Scientist: The site on SufT, an Fe-S protein maturation auxiliary factor, mixes small hydrophobic patches with lysine and arginine side chains. How can an antibody cover their greasy stems while satisfying their charged tips?

The target sequence is: MAKALARVVDPEMAIGIVDLGLVYEVRIDERSALARITMTTPACPVTELIVEETREALGTVVGPERDIVVEVVWDPPWDPERMSERARSAMGWD

The starting Fv is: VH: QVQLVQSGAEVKKPGSSVKVSCKASGGSLHYYFDHWVRQAPGQGLEWMGEIFLLFNVEDYNQRFKGRVTITADESTSTAYMELSSLRSEDTAVYYCARNNGGGGRLDIEIWGQGTLVTVSS VL: DIVMTQTPLSLSVTPGQPASISCRSSQSLVSSYGRLFLHWYLQKPGQSPQLLIYEGSNRASGVPDRFSGSGSGTDFTLKISRVEAEDVGVYYCMQDFQDTYTFGQGTKLEIK

This is the structural model for those sequences.
């Protein structure tokens, strides 16, 4: 699951959602696989694209018997300190 | 650019263990998949396993039957691979390697210089 | 594990001539949204492997345009349009589609 999520990209920034610090929780049980993700802002225009790409990415590694749940959450609020060093550099925040 | 610098060559006896280090220059370990790949003399590349510290994920090639342990020390930016119950067939060059591409790429791009481990009685 | 089979295992090429190396996977390496999880590496004599082509057809930084990758599904090809002396070494395909990564057996390229 970690690799699948690490490959999902914010298409506006061309930066992976893991590098952006958008993935808060990943969980798998007998019936479902869950990813809790956030966005850099509630007004993010690509939210639905990222959610759908996350669902599809998890679908490549999860068997057909499990439901795939992607939740967008806002607590705790995202902040720039959650980004990887290379993401901050790509955005000019070094 | 990040560089991976490995510990020096080792000579070991069968039944012992070896621990190879891999120090990453200029960066955190958290956001990278750090891999270990070995190459026996005259043979091809064999993936051994990986670690991804951000989600505390470790994946191993089952061919090694639990003899491989990959760890990391974030304070020194160093990853380690330990191979136990050594056999003569484990004589090989051991590489550490990592992804480097942004934009969701996980392909292995940066390679250490390799560490020769010789197992002989 | 996904098995990666390279052909040929060895080839000898006159400088300036083309070369072609095939890689076949035991299952598809294409995601549902079209992304390829197949990469090509070159290991020159006495050196660590280096990335040549990522995700089927993208050249890594600094790789000459005489190298190209193609293919989809289970069949992939690396082509060198005009082989040079510096291209000598062993070529590997590698898949990262699943949690376990596998390399092909390698193709040794020599100059005639």
């Amino acid at each position: 699951m970690a690799k699948a999520l690490a490959r999902v990209v914010d298409p506006e920034m061309a930066i992976g959602i893991v590098d952006l610090g958008l993935v808060y929780e990943v969980r798998i049980d007998e019936r479902s696989a869950l990813a809790r993700i956030t966005m850099t802002t509630p007004a993010c225009p690509v939210t639905e694209l990222i959610v759908e790409e996350t669902r599809e990415a998890l679908g490549t590694v999860v068997g057909p018997e499990r439901d795939i749940v992607v939740e967008v959450v806002w607590d705790p609020p995202w902040d720039p300190e959650r980004m990887s060093e290379r993401a901050r550099s790509a955005m000019g925040w070094d | 650019q990040v560089q991976l610098v490995q510990s020096g060559a080792e000579v070991k006896k069968p039944g012992s263990s070896v621990k190879v280090s891999c120090k990453a220059s200029g960066g955190s370990l958290h956001y990278y998949f750090d891999h270990w790949v070995r190459q026996a003399p005259g043979q091809g590349l064999e993936w051994m396993g990986e670690i991804f510290l951000l989600f505390n994920v470790e994946d191993y090639n089952q061919r090694f039957k639990g003899r491989v342990t990959i760890t990391a020390d974030e304070s020194t930016s160093t990853a380690y691979m330990e191979l136990s119950s050594l056999r003569s067939e484990d004589t090989a060059v051991y590489y550490c390697a990592r992804n480097n591409g942004g934009g969701g790429r996980l392909d292995i791009e940066i390679w250490g210089q390799g560490t020769l481990v010789t197992v002989s009685s | 594990d996904i098995v990666m089979t390279q052909t040929p295992l060895s080839l000898s090429v006159t400088p300036g001539q083309p070369a072609s190396i095939s890689c076949r996977s035991s299952q598809s390496l294409v995601s549902s949204y079209g992304r390829l999880f197949l990469h090509w590496y070159l290991q020159k004599p006495g050196q660590s492997p280096q990335l040549l082509i990522y995700e089927g057809s993208n050249r890594a930084s600094g790789v000459p345009d005489r190298f190209s990758g193609s293919g989809s599904g289970t069949d992939f090809t690396l082509k060198i349009s005009r082989v040079e002396a510096e291209d000598v070494g062993v070529y590997y395909c590698m898949q990262d589609f699943q949690d376990t990564y596998t390399f092909g057996q390698g193709t040794k390229l020599e100059i005639k």

Colleague: Every structure and effect here comes from computational prediction, without experimental confirmation. HC and LC mark the antibody's heavy and light chains, each numbered sequentially, and residues without a chain label belong to the target. Initially, HC F33 and HC L106 lie against the helix carrying K3 and R7. HC E50 and LC D99 pair with K3, and LC D96 with R7.

Scientist: What happens with HC Y31D and LC Y101R? The HC tyrosine hydrogen-bonds to the R82 backbone and touches M83 and S84, while the LC tyrosine rests against K3.

Colleague: The pair is expected to hurt. Neither new side chain can be placed reliably, so contacts offer no explanation, though arginine near K3 might be repelled. The starting design remains the parent sequence, on which the next variant is built.

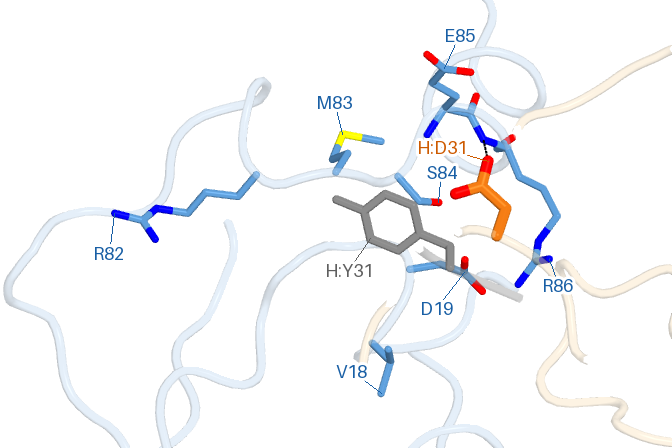
HC Y31D near target R82, M83 and S84, with the old side chain gray, the new one orange and target residues blue. Here and below, any dashes link polar atoms that lie close in one sampled model; the text follows the consensus of the predictions, so the two can differ.

Scientist: How about LC Y33K with LC F37Y? The original residues graze E56 and lie against R7, respectively.

Colleague: Predicted binding is improved, and both substitutions enter the parent sequence. LC K33 forms a salt bridge with E56, while LC Y37 keeps a ring against R7. The added charge pair is the likelier cause, although neither change is tested alone.

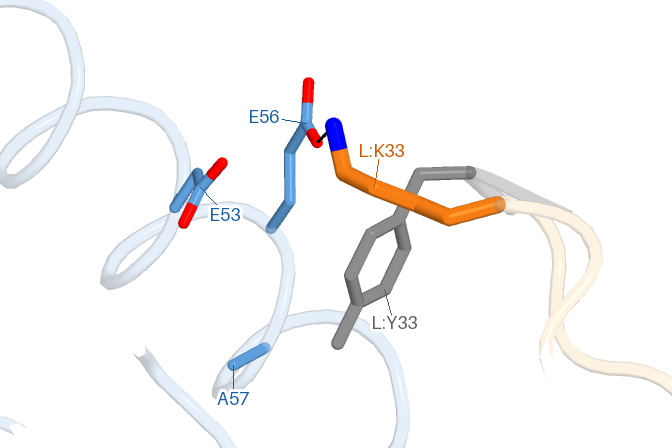
LC Y33K beside target E53, E56 and A57.

Scientist: HC Y31F removes the hydroxyl from the tyrosine bonded to R82, and HC D107E lengthens an acid with no stable contact. What follows?

Colleague: Predicted binding is essentially unchanged, so the parent sequence stays. HC F31 loses the hydrogen bond but touches V18 as well as M83 and S84, and HC E107 remains unengaged. Nonpolar contact may offset the lost bond.

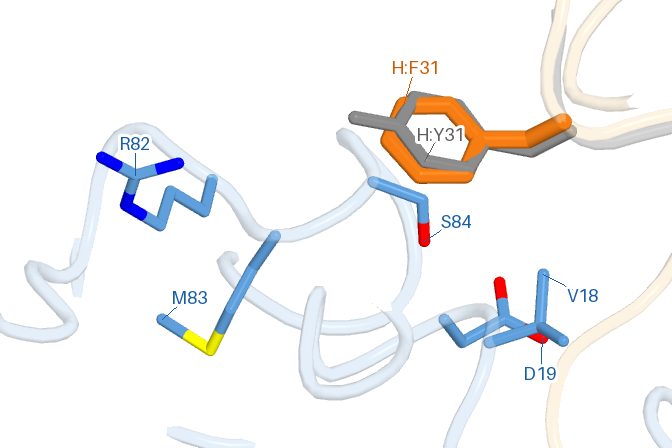
HC Y31F with target V18, R82, M83 and S84.

Scientist: And HC D59E with HC G104N? In the parent sequence, the aspartate pairs with K3, and the glycine skims A6, R7, V9 and G16.

Colleague: They are predicted to weaken binding. HC N104 bonds to the R7 backbone and touches V9, but HC E59 loses the salt bridge. Keeping a charge need not preserve its geometry, and replacing glycine may also strain the loop.

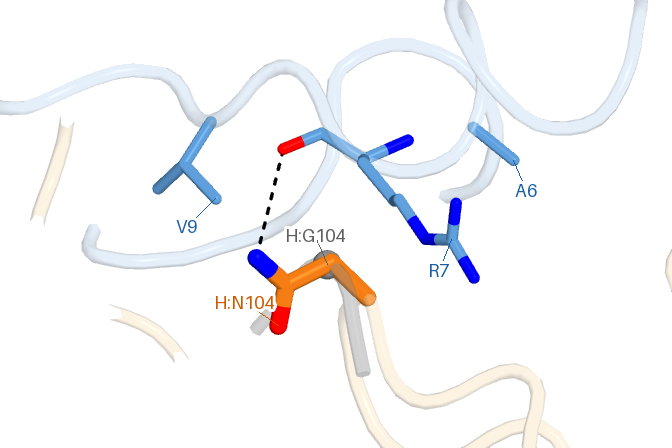
HC G104N near target A6, R7 and V9.

Scientist: Suppose that lightly touching glycine changes through HC G104R, while LC Y101Q replaces the ring against K3.

Colleague: Predicted binding is sharply reduced. The placement of both new residues is uncertain, so any reason is tentative, but a bulky cation may fit poorly beside R7.

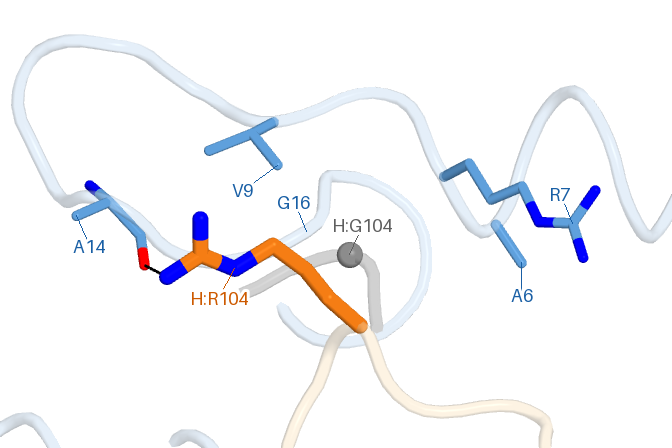
HC G104R among target A6, R7, V9 and G16.

Scientist: What about HC Y31H, at the contact with R82 through S84, plus HC L54I, where leucine just brushes V18?

Colleague: They are expected to make little difference and are not kept. Histidine preserves the bond to the R82 backbone and the S84 contact, while isoleucine still only brushes V18. Another polar ring seems able to do much of tyrosine's job.

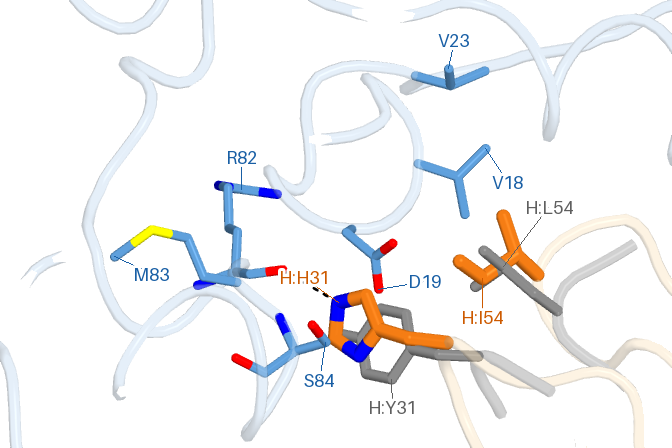
HC Y31H and HC L54I near target V18, R82 and S84.

Scientist: HC G102H and HC G103W replace neighboring glycines. The first grazes D19 and R86, the second V9 and A14 through G16. How do they fare?

Colleague: This variant is predicted to weaken binding. Histidine finds no lasting partner, although tryptophan bonds to the A14 backbone and spreads across I15, D19, R86, A87 and A90. Those contacts do not explain the result; lost loop flexibility might.

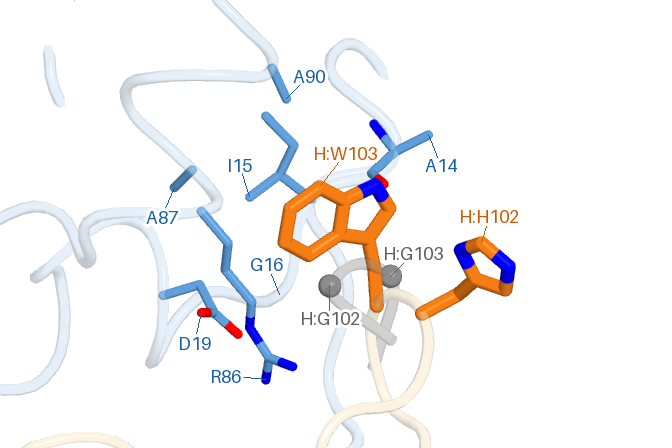
HC G102H and HC G103W with target A14, I15, D19 and R86.

Scientist: Take HC S28I with HC L106D. The serine's backbone bonds to E85, and the leucine lies across K3 and R7.

Colleague: That combination is expected to hurt badly. HC I28 loses the E85 contact. HC D106 still touches K3 and gains a salt bridge to R7, but HC D59 loses its bridge to K3. A new charge pair may be poor compensation for leucine's cover over the hydrocarbon stems.

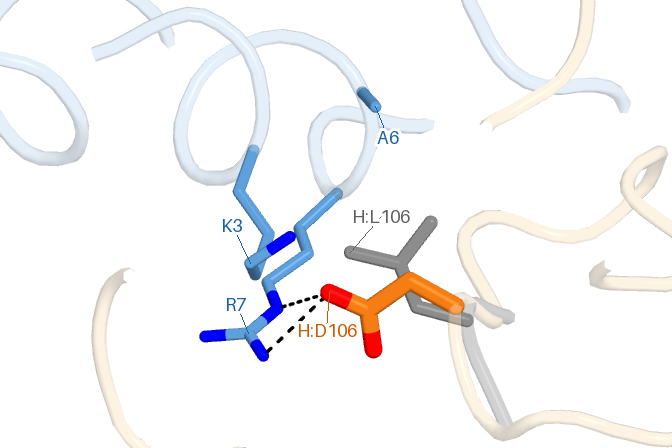
HC L106D beside target K3, A6 and R7.

Scientist: What if HC Y31D comes with HC G104E, replacing the tyrosine along R82 through S84 and the glycine skimming V9?

Colleague: Predicted binding is reduced. HC D31 bonds to the E85 backbone but sits near that residue's negative charge and loses the R82 and M83 contacts. HC E104 touches V9, while HC Y32 and HC N100 let go of R86. Repulsion and loop rearrangement could both contribute.

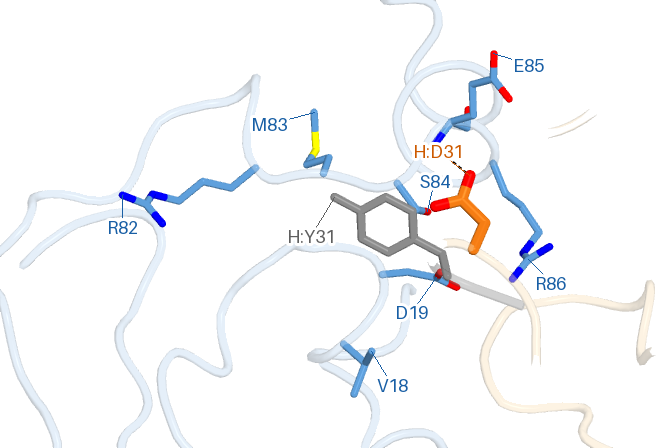
HC Y31D with target R82, S84, E85 and R86.

Scientist: And HC D59Y with HC G103V? These replace an acid paired with K3 and the glycine lightly touching V9 and A14 through G16.

Colleague: Together they are expected to hurt. Tyrosine makes no stable contact, and valine still only grazes the surface. The variant seems to surrender a salt bridge for little in return.

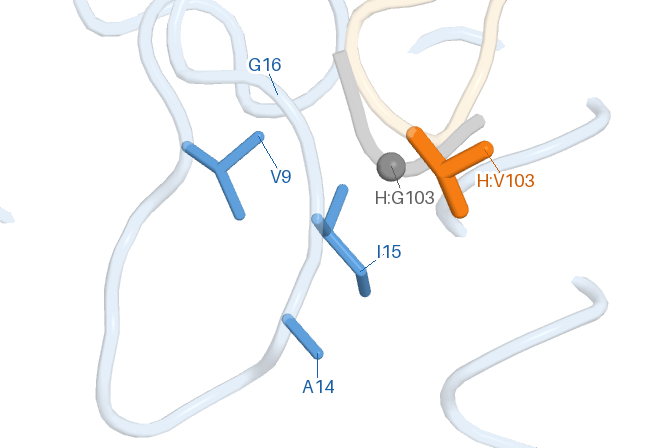
HC G103V near target V9, A14, I15 and G16.

Scientist: HC Y32 bonds to E85 and leans on R86, while HC F52 touches A2. What do HC Y32I and HC F52H do?

Colleague: They are predicted to weaken binding. Neither replacement holds a contact, and HC F33 and HC F55 lose touch with A6 and V23, respectively. The original rings may also support their neighbors, though their contributions cannot be separated.

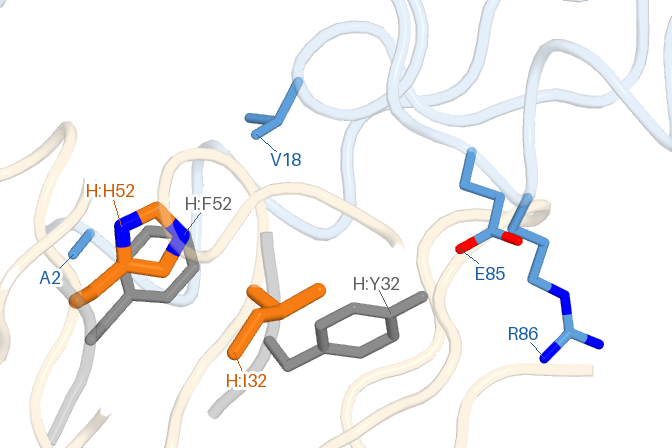
HC Y32I and HC F52H with target A2, V18, E85 and R86.

Scientist: Consider HC G102L and LC Y101D, replacing the glycine grazing D19 and R86 and the tyrosine against K3.

Colleague: This pair is predicted to strengthen binding, and both join the parent sequence. HC L102 settles against D19, R86 and A87. LC D101 forms a salt bridge with K3, while HC D59 gives up its own. Better surface filling and a well-placed acid are plausible reasons, but neither earns the credit alone.

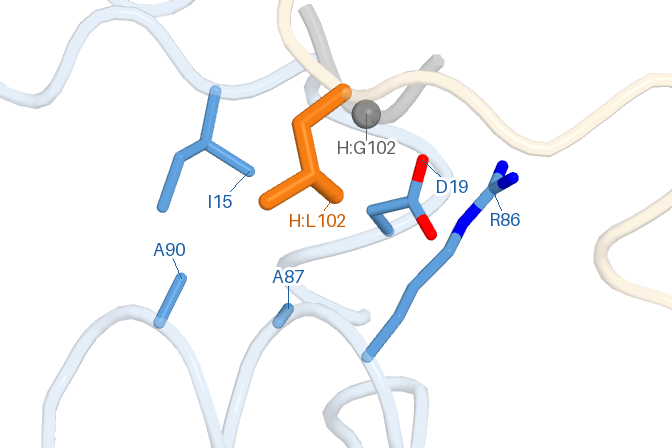
HC G102L beside target D19, R86 and A87.

Scientist: From that parent sequence, what about HC L102F and HC L106D? The first leucine covers D19, R86 and A87, the second K3, A6 and R7.

Colleague: Predicted binding is greatly reduced. Phenylalanine contacts I15 and A90 instead. The aspartate pairs with R7, but LC D96 loses its bridge there, so the variant appears to sacrifice packing merely to exchange one acid partner for another.

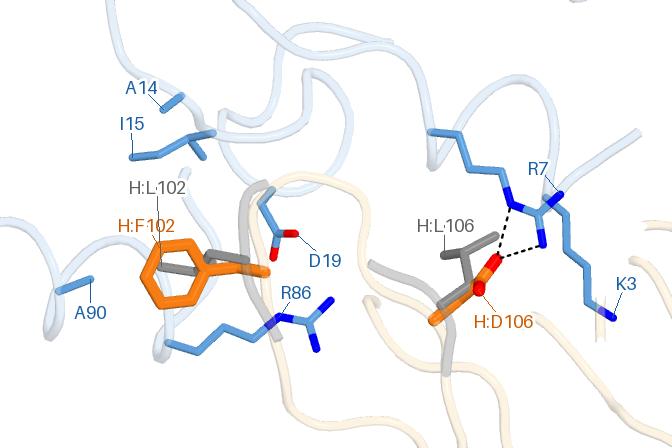
HC L102F and HC L106D with target K3, R7, I15 and A90.

Scientist: And if HC L102G and HC L106G remove those same side chains from the R86 patch and the K3 helix?

Colleague: Their removal is expected to hurt severely. HC G102 makes a backbone hydrogen bond with G16, and HC G106 has no persistent contact. Losing both leucines probably leaves nonpolar surface uncovered and the loop less settled.

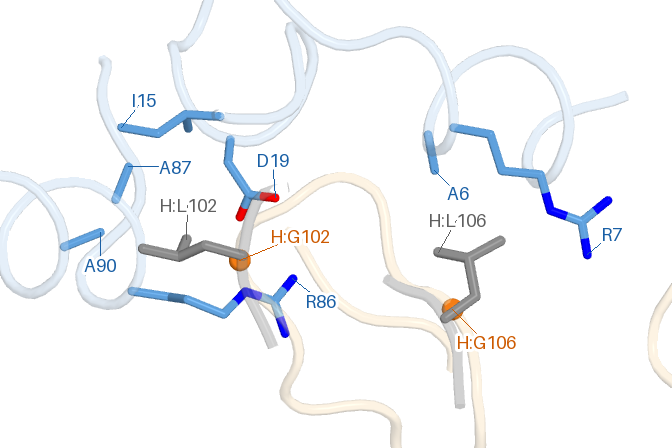
HC L102G and HC L106G near target A6, R7, D19 and R86.

Scientist: How do HC Y31R and HC L54K compare? Both current residues touch V18, and the tyrosine also bonds to the backbones of R82 and M83.

Colleague: Predicted binding is about the same, and the parent sequence stands. Arginine bonds to the backbones of V18, D19 and R82, while lysine only skims V18 and V23. Arginine's reach and hydrogen-bond donors may make up for the missing ring.

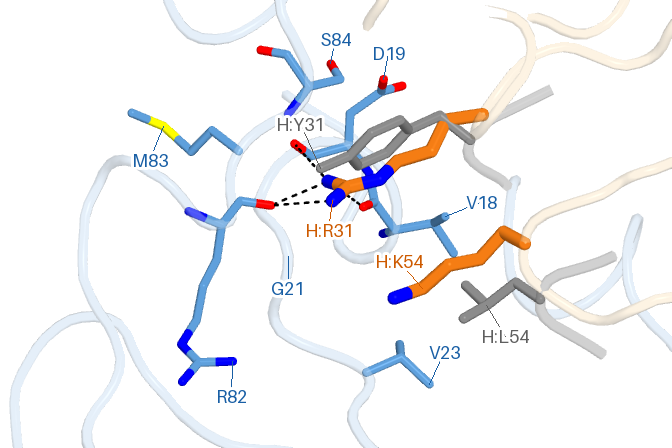
HC Y31R and HC L54K with target V18, D19, V23 and R82.

Scientist: What about HC F55W with LC D101Q? The phenylalanine sits against A2, L5 and V26, and the aspartate pairs with K3.

Colleague: They are expected to neither help nor hurt appreciably, so neither is adopted. Tryptophan adds V18 and V23 to the ring's contacts, whereas glutamine hardly reaches K3. Broader hydrophobic coverage may balance the lost salt bridge.

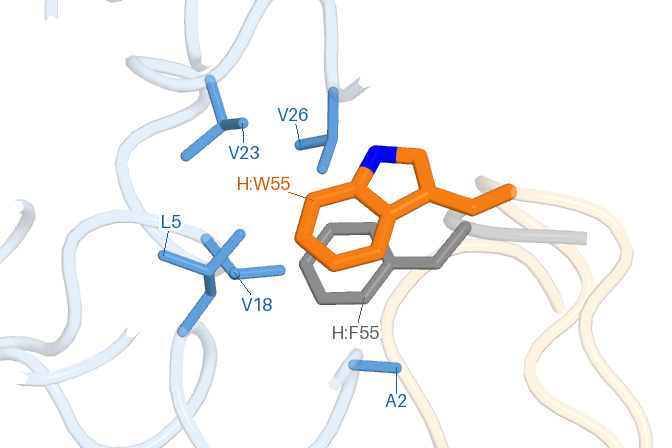
HC F55W near target A2, L5, V18, V23 and V26, with the old binder overlaid on the new pose.

Scientist: Suppose HC L102Q and HC L106Y replace the leucines lying against R86 and against K3 and R7.

Colleague: That is predicted to weaken binding substantially. Glutamine only brushes R86. Tyrosine touches A6 and bonds to D19 but leaves K3 and R7, suggesting that bulk alone cannot reproduce leucine's fit.

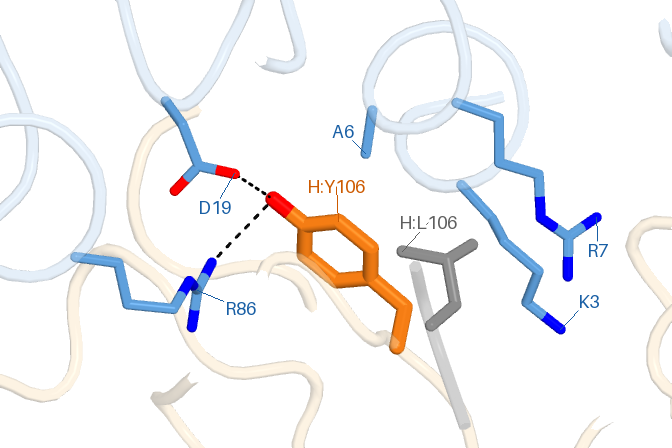
HC L106Y among target K3, A6, R7 and D19.

Scientist: And HC H30S with LC D96S? The histidine has no regular partner, while the aspartate holds R7 through a salt bridge and a backbone hydrogen bond.

Colleague: Predicted binding is reduced. Neither serine engages the target steadily. Releasing R7 is the likelier cause, though an indirect effect of the HC substitution remains possible.

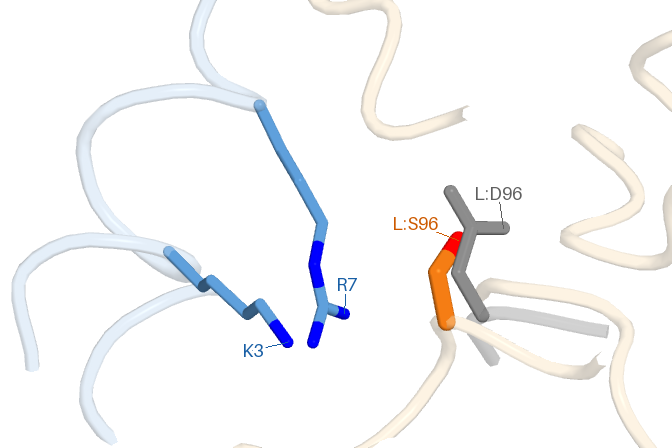
LC D96S near target K3 and R7.

Scientist: Which design comes out best overall?

Colleague: The one carrying LC Y33K, LC F37Y, HC G102L and LC Y101D. Its predicted binding is greatly improved over the start, with moderate confidence in the modelled interface.

Its sequence is: VH: QVQLVQSGAEVKKPGSSVKVSCKASGGSLHYYFDHWVRQAPGQGLEWMGEIFLLFNVEDYNQRFKGRVTITADESTSTAYMELSSLRSEDTAVYYCARNNGLGGRLDIEIWGQGTLVTVSS VL: DIVMTQTPLSLSVTPGQPASISCRSSQSLVSSKGRLYLHWYLQKPGQSPQLLIYEGSNRASGVPDRFSGSGSGTDFTLKISRVEAEDVGVYYCMQDFQDTDTFGQGTKLEIK

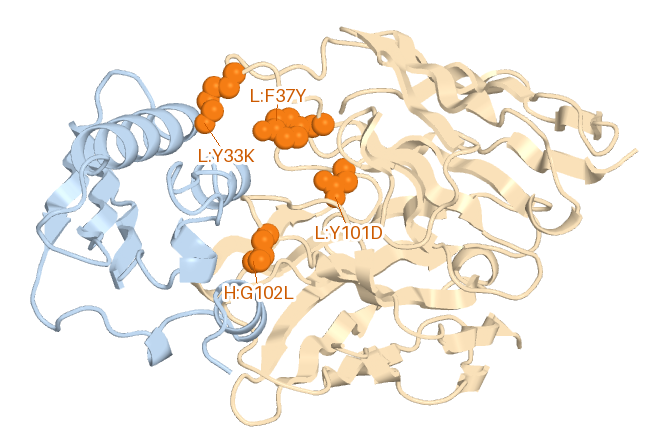
The whole final complex, with the target pale blue, the binder pale orange and side chains that differ from the start as orange spheres.

Scientist: So what does this target want from a binder?

Colleague: The substitutions come in pairs, so preferences at single positions are inferences. The predictions favor acids at the tips of K3 and R7, supplied by HC E50, LC D101 and LC D96, with HC L106, HC F33 and LC Y37 covering the stems. They also favor leucine at HC 102 against D19, R86 and A87, lysine at LC 33 near E56, and large aromatic rings at HC 32, 52 and 55. HC 31 appears more permissive, accepting tyrosine, phenylalanine, histidine or arginine.

They argue against aspartate at HC 31 near E85, removing the acid at LC 96, and adding side chains at HC G103 or HC G104, even when new contacts appear. Above all, they favor keeping HC L106, since every variant that replaces it shows a large loss in predicted binding.